# Side-chain changes in a minibinder against a Flavobacteriaceae restriction endonuclease

The target is a restriction endonuclease from Flavobacteriaceae.

Target sequence: MLSNEEIGKQLKSELEIAISEYKSSNKLKKTEKVFNKLMSYDFDEYKSDLKKKVVKKIKKKWTNPKEGINPEQKLDAILFEHEFPQEKDQKTKLYGIINWKKETITHVKVKMGFSYDFAEGLEQINGIKTQFFNPFVKKKLGKSYYENGVLITEDKALAKCFQLKGIIAIHEVFNELNNKNAFDKINKNENFHFVFGEHDDEYYLILSI

Starting binder: MEEFLRQFREAVDANDAAAGFYVVRAVGYTLTVAELDEFVARAADMLEAEGFSVRDLQQRHAERRKVAEKRQQ

In silico complex, binder last:
């Protein structure tokens, strides 16, 4: 199992790859302005808000039997999934994962595979917010079209930069919360994972416990 | 249709859900609602044959069906 320090290092490495891919692409003035807004985005404010909200959500939503959660089910993972960042609602959906037959995780890019099920009461509920995408969304980047049997998505390298900067911020918050035992109320199996991904795309490891 | 089904079969064989659901998205973007419905039914058969749950596929079907319906209007 990857240590949480190694997870952080690998996420930063993935961000460096994404930035390199963006910089090697055909850059327009509009996309450069959006990239600069990402580089100056106030992640400290985002992280502060996220920390407060996750602590509240664990008790009130993610573990609460009154919300239909089975307190005896043991989770293998919690998945936060967002749409491609053209969506106005800048937040994820949460899925609790059980019976996950996964390969050994050696890299932060995680393949979920098909062999898992959703936990009772934890299927497509409100997850964490992703307002760090707002500069990308506001400029209406990321057109998609289908060409010769392949789905083409414009500005994907830039969107990945936003995604990975956000994932790193989330990792840092979750690592801090874990050090304070904030996740102890979540009933989980050994080798439990928080996973973050884009719908129908790549998923990333946030934290392992 | 048959090429998309081949691609989905490959994703199932590789246990690569992201690749498989990417094909479902492509079908919803390029084919008719009726063709999407047929594709998903046959894709569900593939998942069930491997003992995999079809709940995630069904959810994506509903999402992509809405897109295909709008595109046809």
């Amino acid at each position: 199992m990857l240590s949480n320090e190694e997870i952080g290092k690998q996420l930063k490495s993935e961000l460096e790859i994404a930035i390199s891919e963006y910089k090697s692409s055909n850059k327009l003035k509009k996309t450069e302005k959006v990239f600069n807004k990402l580089m100056s985005y106030d992640f400290d404010e985002y992280k502060s808000d996220l920390k407060k909200k996750v602590v509240k959500k664990i008790k009130k939503k993610w573990t609460n039997p009154k919300e239909g959660i089975n307190p005896e089910q043991k989770l293998d993972a919690i998945l936060f999934e967002h749409e491609f960042p053209q969506e106005k609602d800048q937040k994820t959906k949460l899925y609790g994962i059980i019976n996950w037959k996964k390969e050994t995780i050696t890299h932060v890019k995680v393949k979920m595979g098909f062999s898992y099920d959703f936990a009772e009461g934890l299927e497509q509920i409100n997850g964490i917010k992703t307002q760090f995408f707002n500069p990308f969304v506001k400029k209406k980047l990321g057109k998609s079209y289908y060409e010769n049997g392949v789905l083409i998505t414009e500005d994907k390298a830039l969107a990945k930069c936003f995604q990975l900067k956000g994932i790193i911020a989330i990792h840092e918050v979750f690592n801090e919360l874990n050090n304070k035992n904030a996740f102890d109320k979540i009933n989980k199996n050994e080798n439990f994972h928080f996973v973050f991904g884009e719908h129908d795309d790549e998923y990333y490891l946030i934290l392992s416990i | 249709m048959e090429e998309f089904l081949r691609q989905f079969r490959e994703a199932v064989d590789a246990n690569d859900a992201a690749a498989g659901f990417y094909v479902v998205r492509a079908v919803g973007y390029t084919l008719t609602v009726a063709e999407l419905d047929e594709f998903v039914a046959r894709a569900a058969d593939m998942l069930e044959a491997e003992g995999f749950s079809v709940r995630d596929l069904q959810q994506r079907h509903a999402e992509r069906r809405k897109v295909a319906e709008k595109r046809q209007q």

All structures here are predicted, and every judgment of binding is computed from their interfaces rather than measured.

## The binder's first and second helices

Consider A17I, which is predicted to worsen binding relative to the starting design, our first baseline. Binder Ala17, in helix 2, lies against target Gly113 and Phe114. A branched side chain may be too bulky there, but the variant cannot be placed reliably on the target, so there are no new contacts to check.

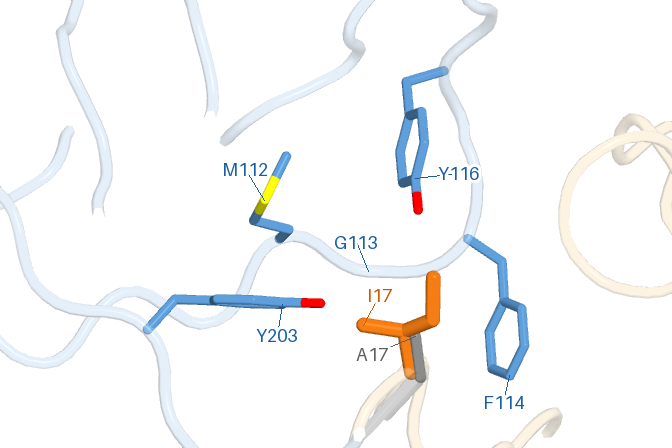
A17I near target Gly113, Phe114 and Tyr116, with the old side chain gray, the new one orange and target residues blue. Dashes in these pictures mark polar contacts in a single prediction; the text goes by what most predictions agree on, which may be fewer bonds.

Under F4L, the interface is expected to become weaker. Binder Phe4, in helix 1, makes no consistent contact with the target, yet with leucine the modelled binding position becomes uncertain. The contacts do not explain this, though the ring may support the binder's own fold.

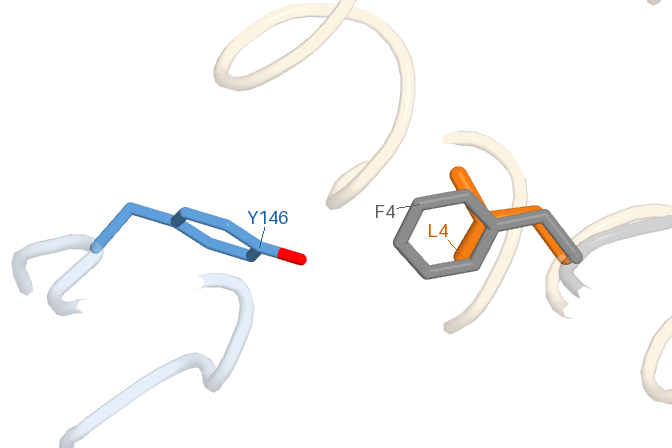
F4L, shown with target Tyr146.

## Around target Phe114 and Asp200

D56Q likely makes a better binder than the baseline in the prediction, and it is carried forward. Binder Asp56, in helix 4, hydrogen-bonds to target Tyr116 and rests against Phe118. Glutamine keeps that bond, packs against Tyr116 and adds a hydrogen bond to the target's Phe114 backbone. Its longer reach and ability to donate hydrogen bonds probably suit this loop, outweighing the lost links from binder Gln59 to target Gln124 and binder Arg60 to target Glu81.

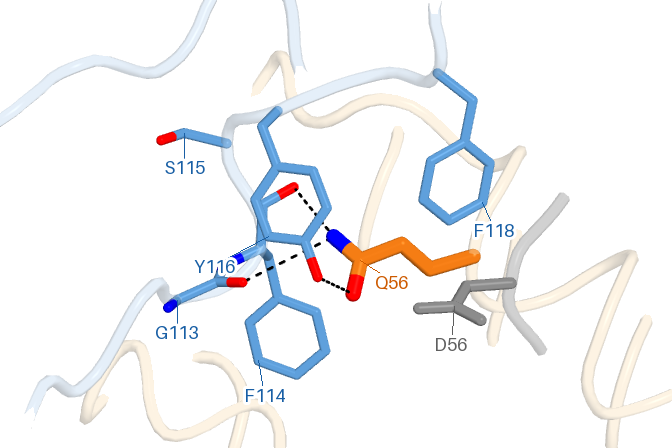
D56Q beside target Phe114, Ser115, Tyr116 and Phe118.

Y22R, when placed in the baseline, shifts predicted binding favorably and is kept. Binder Tyr22, in helix 2, leans on target Leu151 and hydrogen-bonds to its backbone. Arginine makes the same kinds of contact with target Asp200 instead. A positive charge may be welcome near that acid, but the modelled bond is to the backbone, so the new anchoring point may matter more.

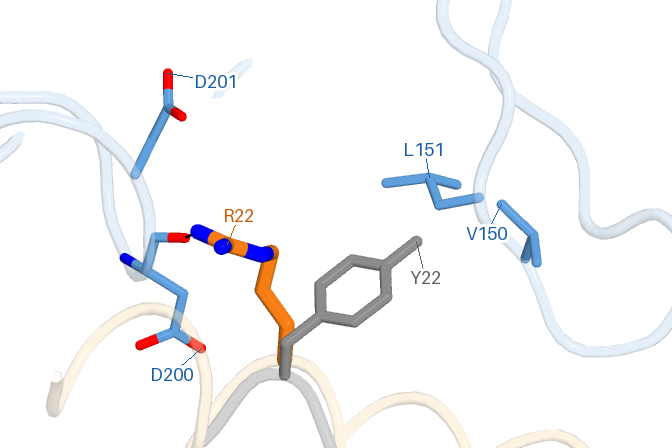
Y22R with target Leu151, Asp200 and Asp201.

For F52Y, the computed effect is favorable, and tyrosine joins the baseline. In the binder loop before helix 4, either ring sits against target Phe114 and Ser115. The added hydroxyl makes no evident hydrogen bond to the target, so these contacts leave the gain unexplained.

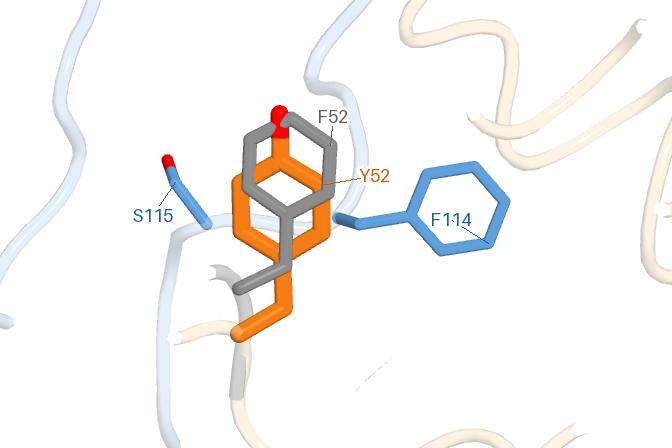
F52Y next to target Phe114 and Ser115.

Consider V12F, which is predicted to improve binding and is also retained. Both valine and phenylalanine reach from binder helix 1 to target Phe114, but the broad aromatic side chain plausibly encloses that ring better. Binder Leu47 gives up its contact with it. Meanwhile, binder Ala18 meets target Asp200, binder Gln56 bonds to the target's Tyr116 backbone, and binder Gln59 settles against target Tyr95, suggesting an adjustment across the interface.

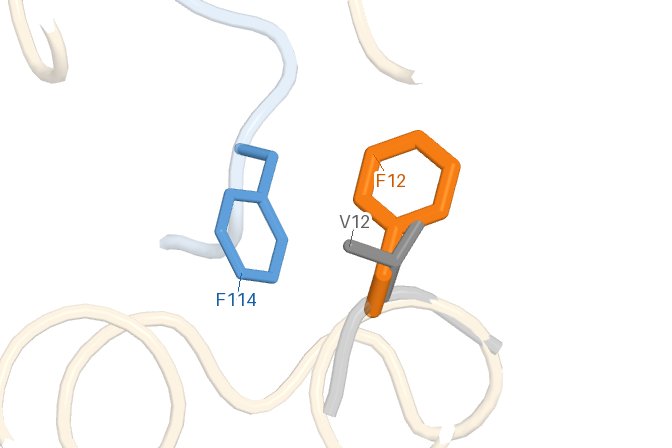
V12F beside target Phe114.

Under R22W, the modelled interface becomes neither stronger nor weaker, so binder Arg22 stays. Tryptophan preserves the packing and backbone hydrogen bond at target Asp200 and also touches Leu151. Binder Arg25 gains a salt bridge to target Asp200 as binder Arg64 loses its own. The tie suggests that reaching this backbone matters more than carrying a charge at position 22.

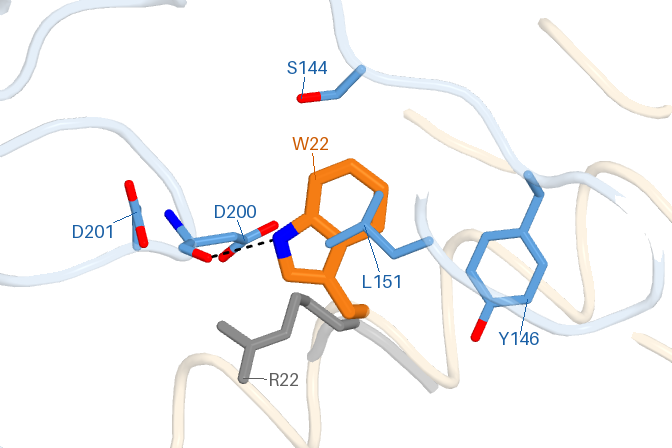
R22W among target Tyr146, Leu151, Asp200 and Asp201.

F12M likely makes a far poorer binder than the baseline, by prediction. Methionine still touches target Phe114, and binder Leu47 returns to that ring. A flexible chain is presumably a poor substitute for the flat, rigid surface of binder Phe12, even though both are hydrophobic.

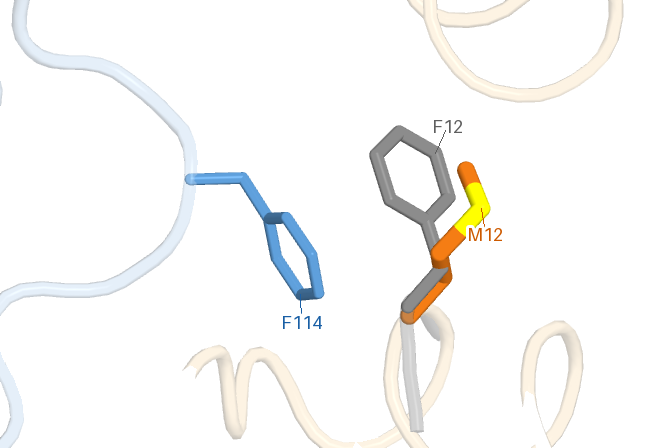
F12M, shown with target Phe114.

F12I, when placed in the baseline, shifts predicted binding unfavorably. Isoleucine also contacts target Phe114, again joined by binder Leu47, while packing is lost between binder Ser53 and target Asp117 and between binder Gln59 and target Tyr95. Valine, methionine and isoleucine all trail phenylalanine, which points to ring shape or size. Binder Phe12 stays.

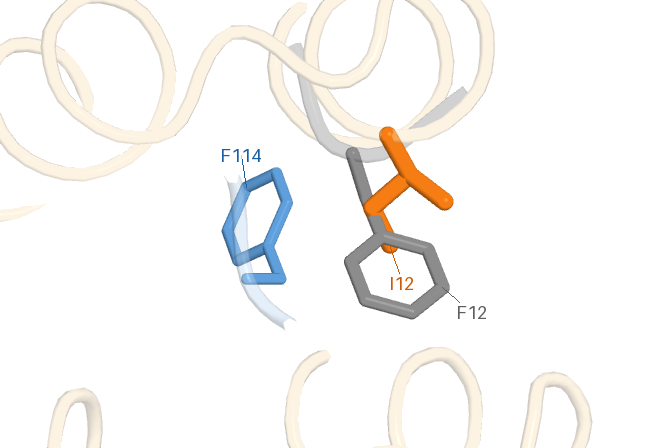
F12I next to target Phe114.

## The faces of binder helices 4 and 2

For Q56M, the computed effect is unfavorable. Binder Gln56 hydrogen-bonds to target Tyr116 and to the backbone at Phe114 and Tyr116. Methionine has no amide and lies against target Tyr95 and Phe118 instead. Binder Gln59 and Arg60 pick up hydrogen bonds to target Glu123 and His199, respectively, but these apparently do not make up for releasing the loop.

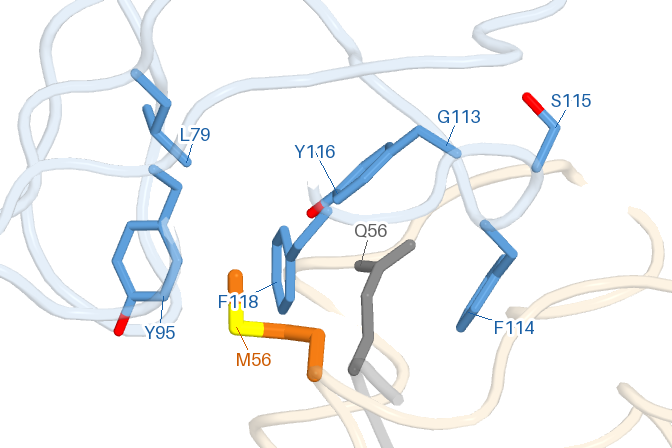
Q56M among target Tyr95, Phe114, Tyr116 and Phe118.

Consider A26E, which tends to leave predicted binding alone. Binder Ala26, in helix 2, only grazes target Gly149, whereas glutamate reaches far enough to rest on Gly149 and Val150. Its carboxylate finds no salt bridge on the target, which may be why the extra contact buys nothing. The baseline keeps alanine.

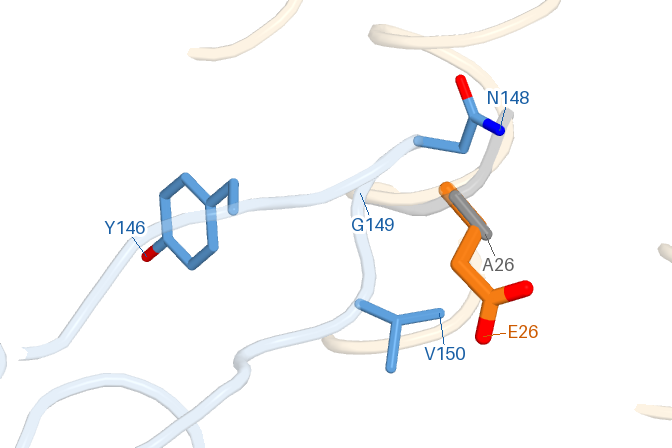
A26E near target Tyr146, Gly149 and Val150.

Under R60K, the interface is expected to become much weaker. In the present baseline, binder Arg60 in helix 4 again forms salt bridges with both target Glu81 and Asp200 while lying against His199. Lysine holds on to Asp200 and His199, even hydrogen-bonding to the latter, but misses Glu81. Binder Ala18 also leaves target Asp200. Since the charge is unchanged, the likely difference is arginine's broad guanidinium group, which can span neighboring acids.

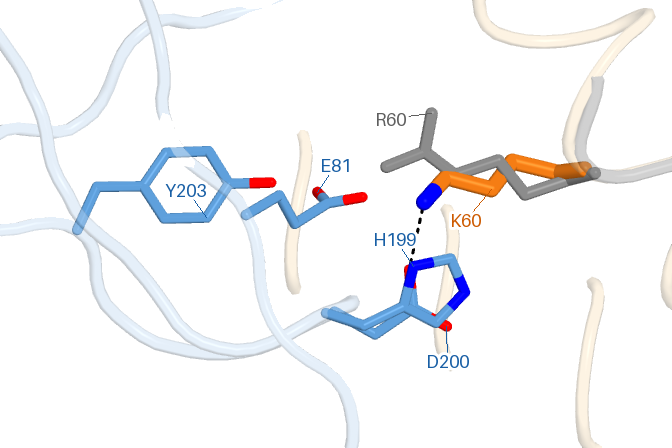
R60K with target Glu81, His199 and Asp200.

Q56G is predicted to give a poorer binder than the baseline. Glycine loses the glutamine's hydrogen bonds and scarcely reaches target Tyr116. Binder Ser53 moves from target Asp117 to Ser115, and binder Asn15 lets go of the target's Phe114 backbone. As with methionine, the missing amide is the probable cause, and glycine may also loosen helix 4.

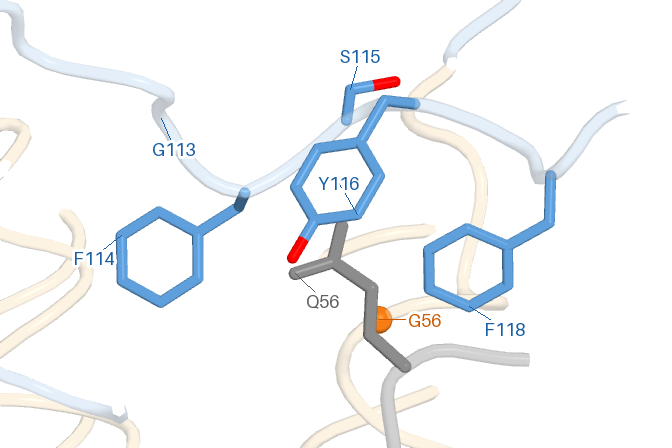
Q56G beside target Phe114, Ser115 and Tyr116.

R25L, when placed in the baseline, shifts computed binding unfavorably. Binder Arg25, in helix 2, only brushes target Tyr146 and Leu151, while leucine makes fuller contact with Tyr146. Across the interface, however, binder Gln59 stops packing against target Tyr95 and binder Arg60 loses target Glu81. The cost may therefore be indirect, through how the binder sits.

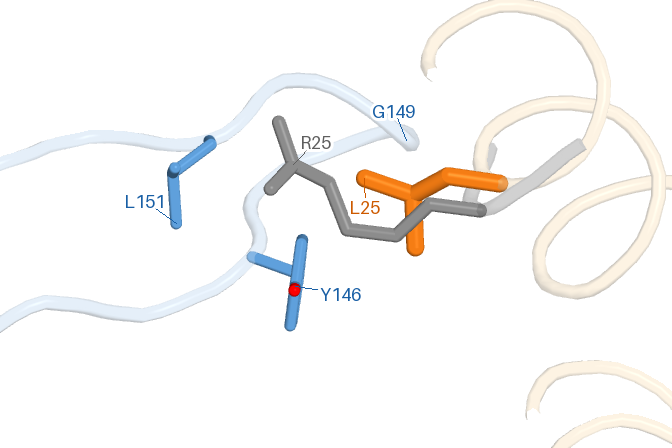
R25L near target Tyr146, Gly149 and Leu151.

## The binder pocket for target Phe114

For A17I, now made in the current baseline, the predicted effect is strongly unfavorable. Isoleucine retains alanine's contacts with target Gly113 and Phe114 and adds Tyr116. But binder Phe21 comes away from target Phe114, and binder Gln56 loses its bond to that residue's backbone. The larger side chain seems to wedge the target loop away from its other partners, which would also fit the earlier A17I result.

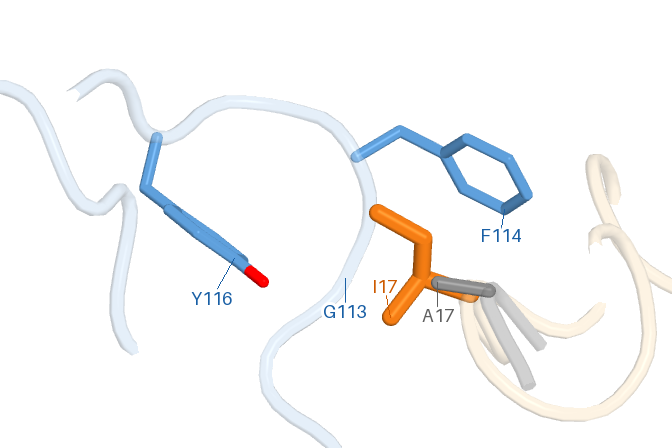
A17I with target Gly113, Phe114 and Tyr116.

Consider Y52F, which is predicted to worsen binding greatly. In this baseline, binder Tyr52 touches target Lys101, Phe114 and Ser115, and phenylalanine retains only Phe114. Binder Gln59 also loses its packing against target Tyr95, and binder Arg60 its bridge to target Glu81. Tyrosine is thus preferred in both directions of the swap, perhaps because its hydroxyl helps orient the ring at the pocket's polar rim.

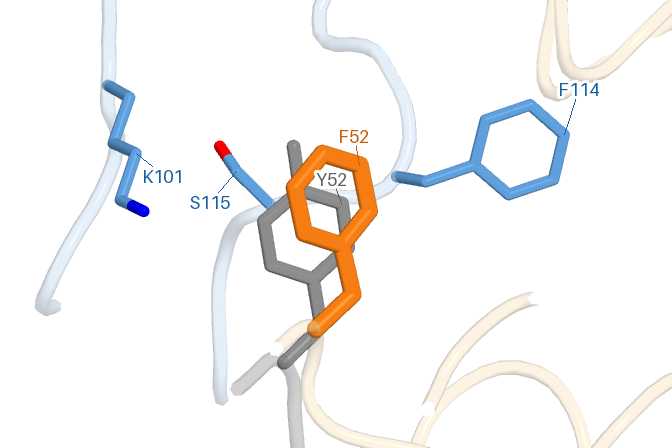
Y52F beside target Lys101, Phe114 and Ser115.

Under F8S, the modelled interface becomes much weaker. Binder Phe8, in helix 1, presses against target Phe114, whereas the small, polar serine has no lasting contact with the target. Binder Leu47 meets the target ring again, but binder Gln56 loses its bond to the target's Tyr116 backbone, and binder Ser53 and Gln59 lose packing. Removing a wall of the pocket probably unsettles the polar contacts nearby.

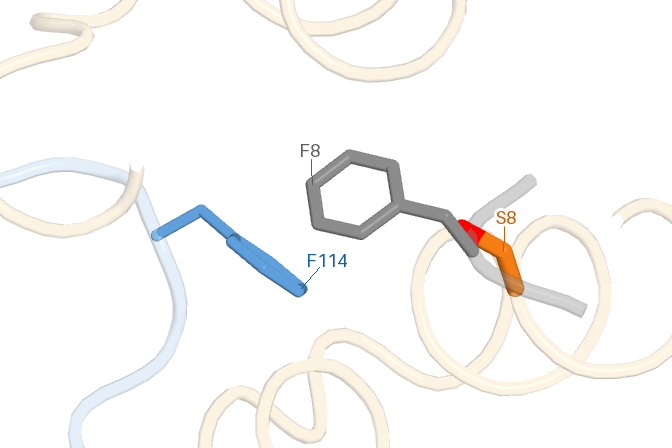
F8S, shown with target Phe114.

## The acidic patch at target Glu81 and Asp200

R60F likely makes a far poorer binder than the baseline in the prediction. Phenylalanine cannot form the salt bridges that binder Arg60 makes with target Glu81 and Asp200, and a nonpolar ring is presumably ill suited to lie between them. No dependable arrangement of the complex emerges, so this reading rests on the arginine's contacts. Arg60 stays.

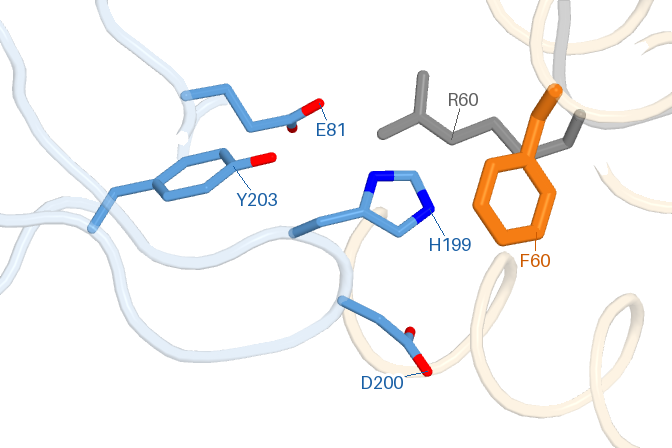
R60F near target Glu81, His199 and Asp200.

## What this target wants from a binder

The best design overall is V12F/Y22R/F52Y/D56Q, which has a confidently modelled interface and is predicted to bind far better than the start.

Final binder: MEEFLRQFREAFDANDAAAGFRVVRAVGYTLTVAELDEFVARAADMLEAEGYSVRQLQQRHAERRKVAEKRQQ

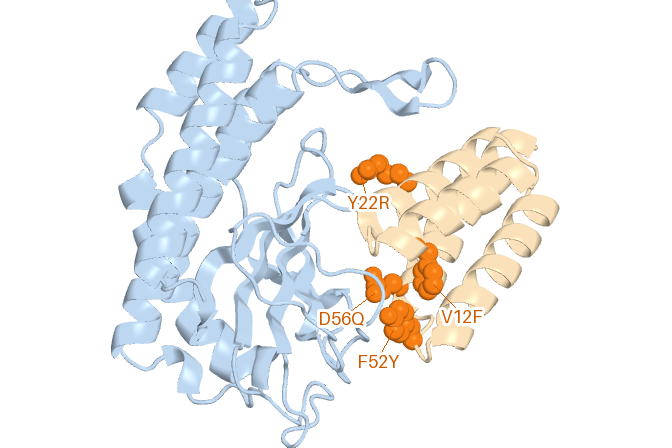
The whole final complex, with the target pale blue, the binder pale orange and the side chains of V12F/Y22R/F52Y/D56Q as orange spheres.

The predictions favor an aromatic pocket around target Phe114, built from binder Phe8, Phe12, Phe21 and Tyr52, with a small Ala17 leaving room for the target loop. They disfavor serine at binder position 8, aliphatic side chains at 12, isoleucine's bulk at 17 and loss of the hydroxyl at 52. Beside the pocket, they prefer glutamine at 56, which bonds to the loop's backbone, over aspartate, methionine or glycine.

At the acidic patch, they favor arginine at binder position 60, spanning target Glu81 and Asp200, and neither lysine nor phenylalanine substitutes. Binder position 22 accepts arginine or tryptophan, both of which reach the target's Asp200 backbone, and position 26 tolerates alanine or glutamate. Little direct contact does not make a position free to change: the predictions favor keeping binder Phe4 and Arg25 over leucine at either site.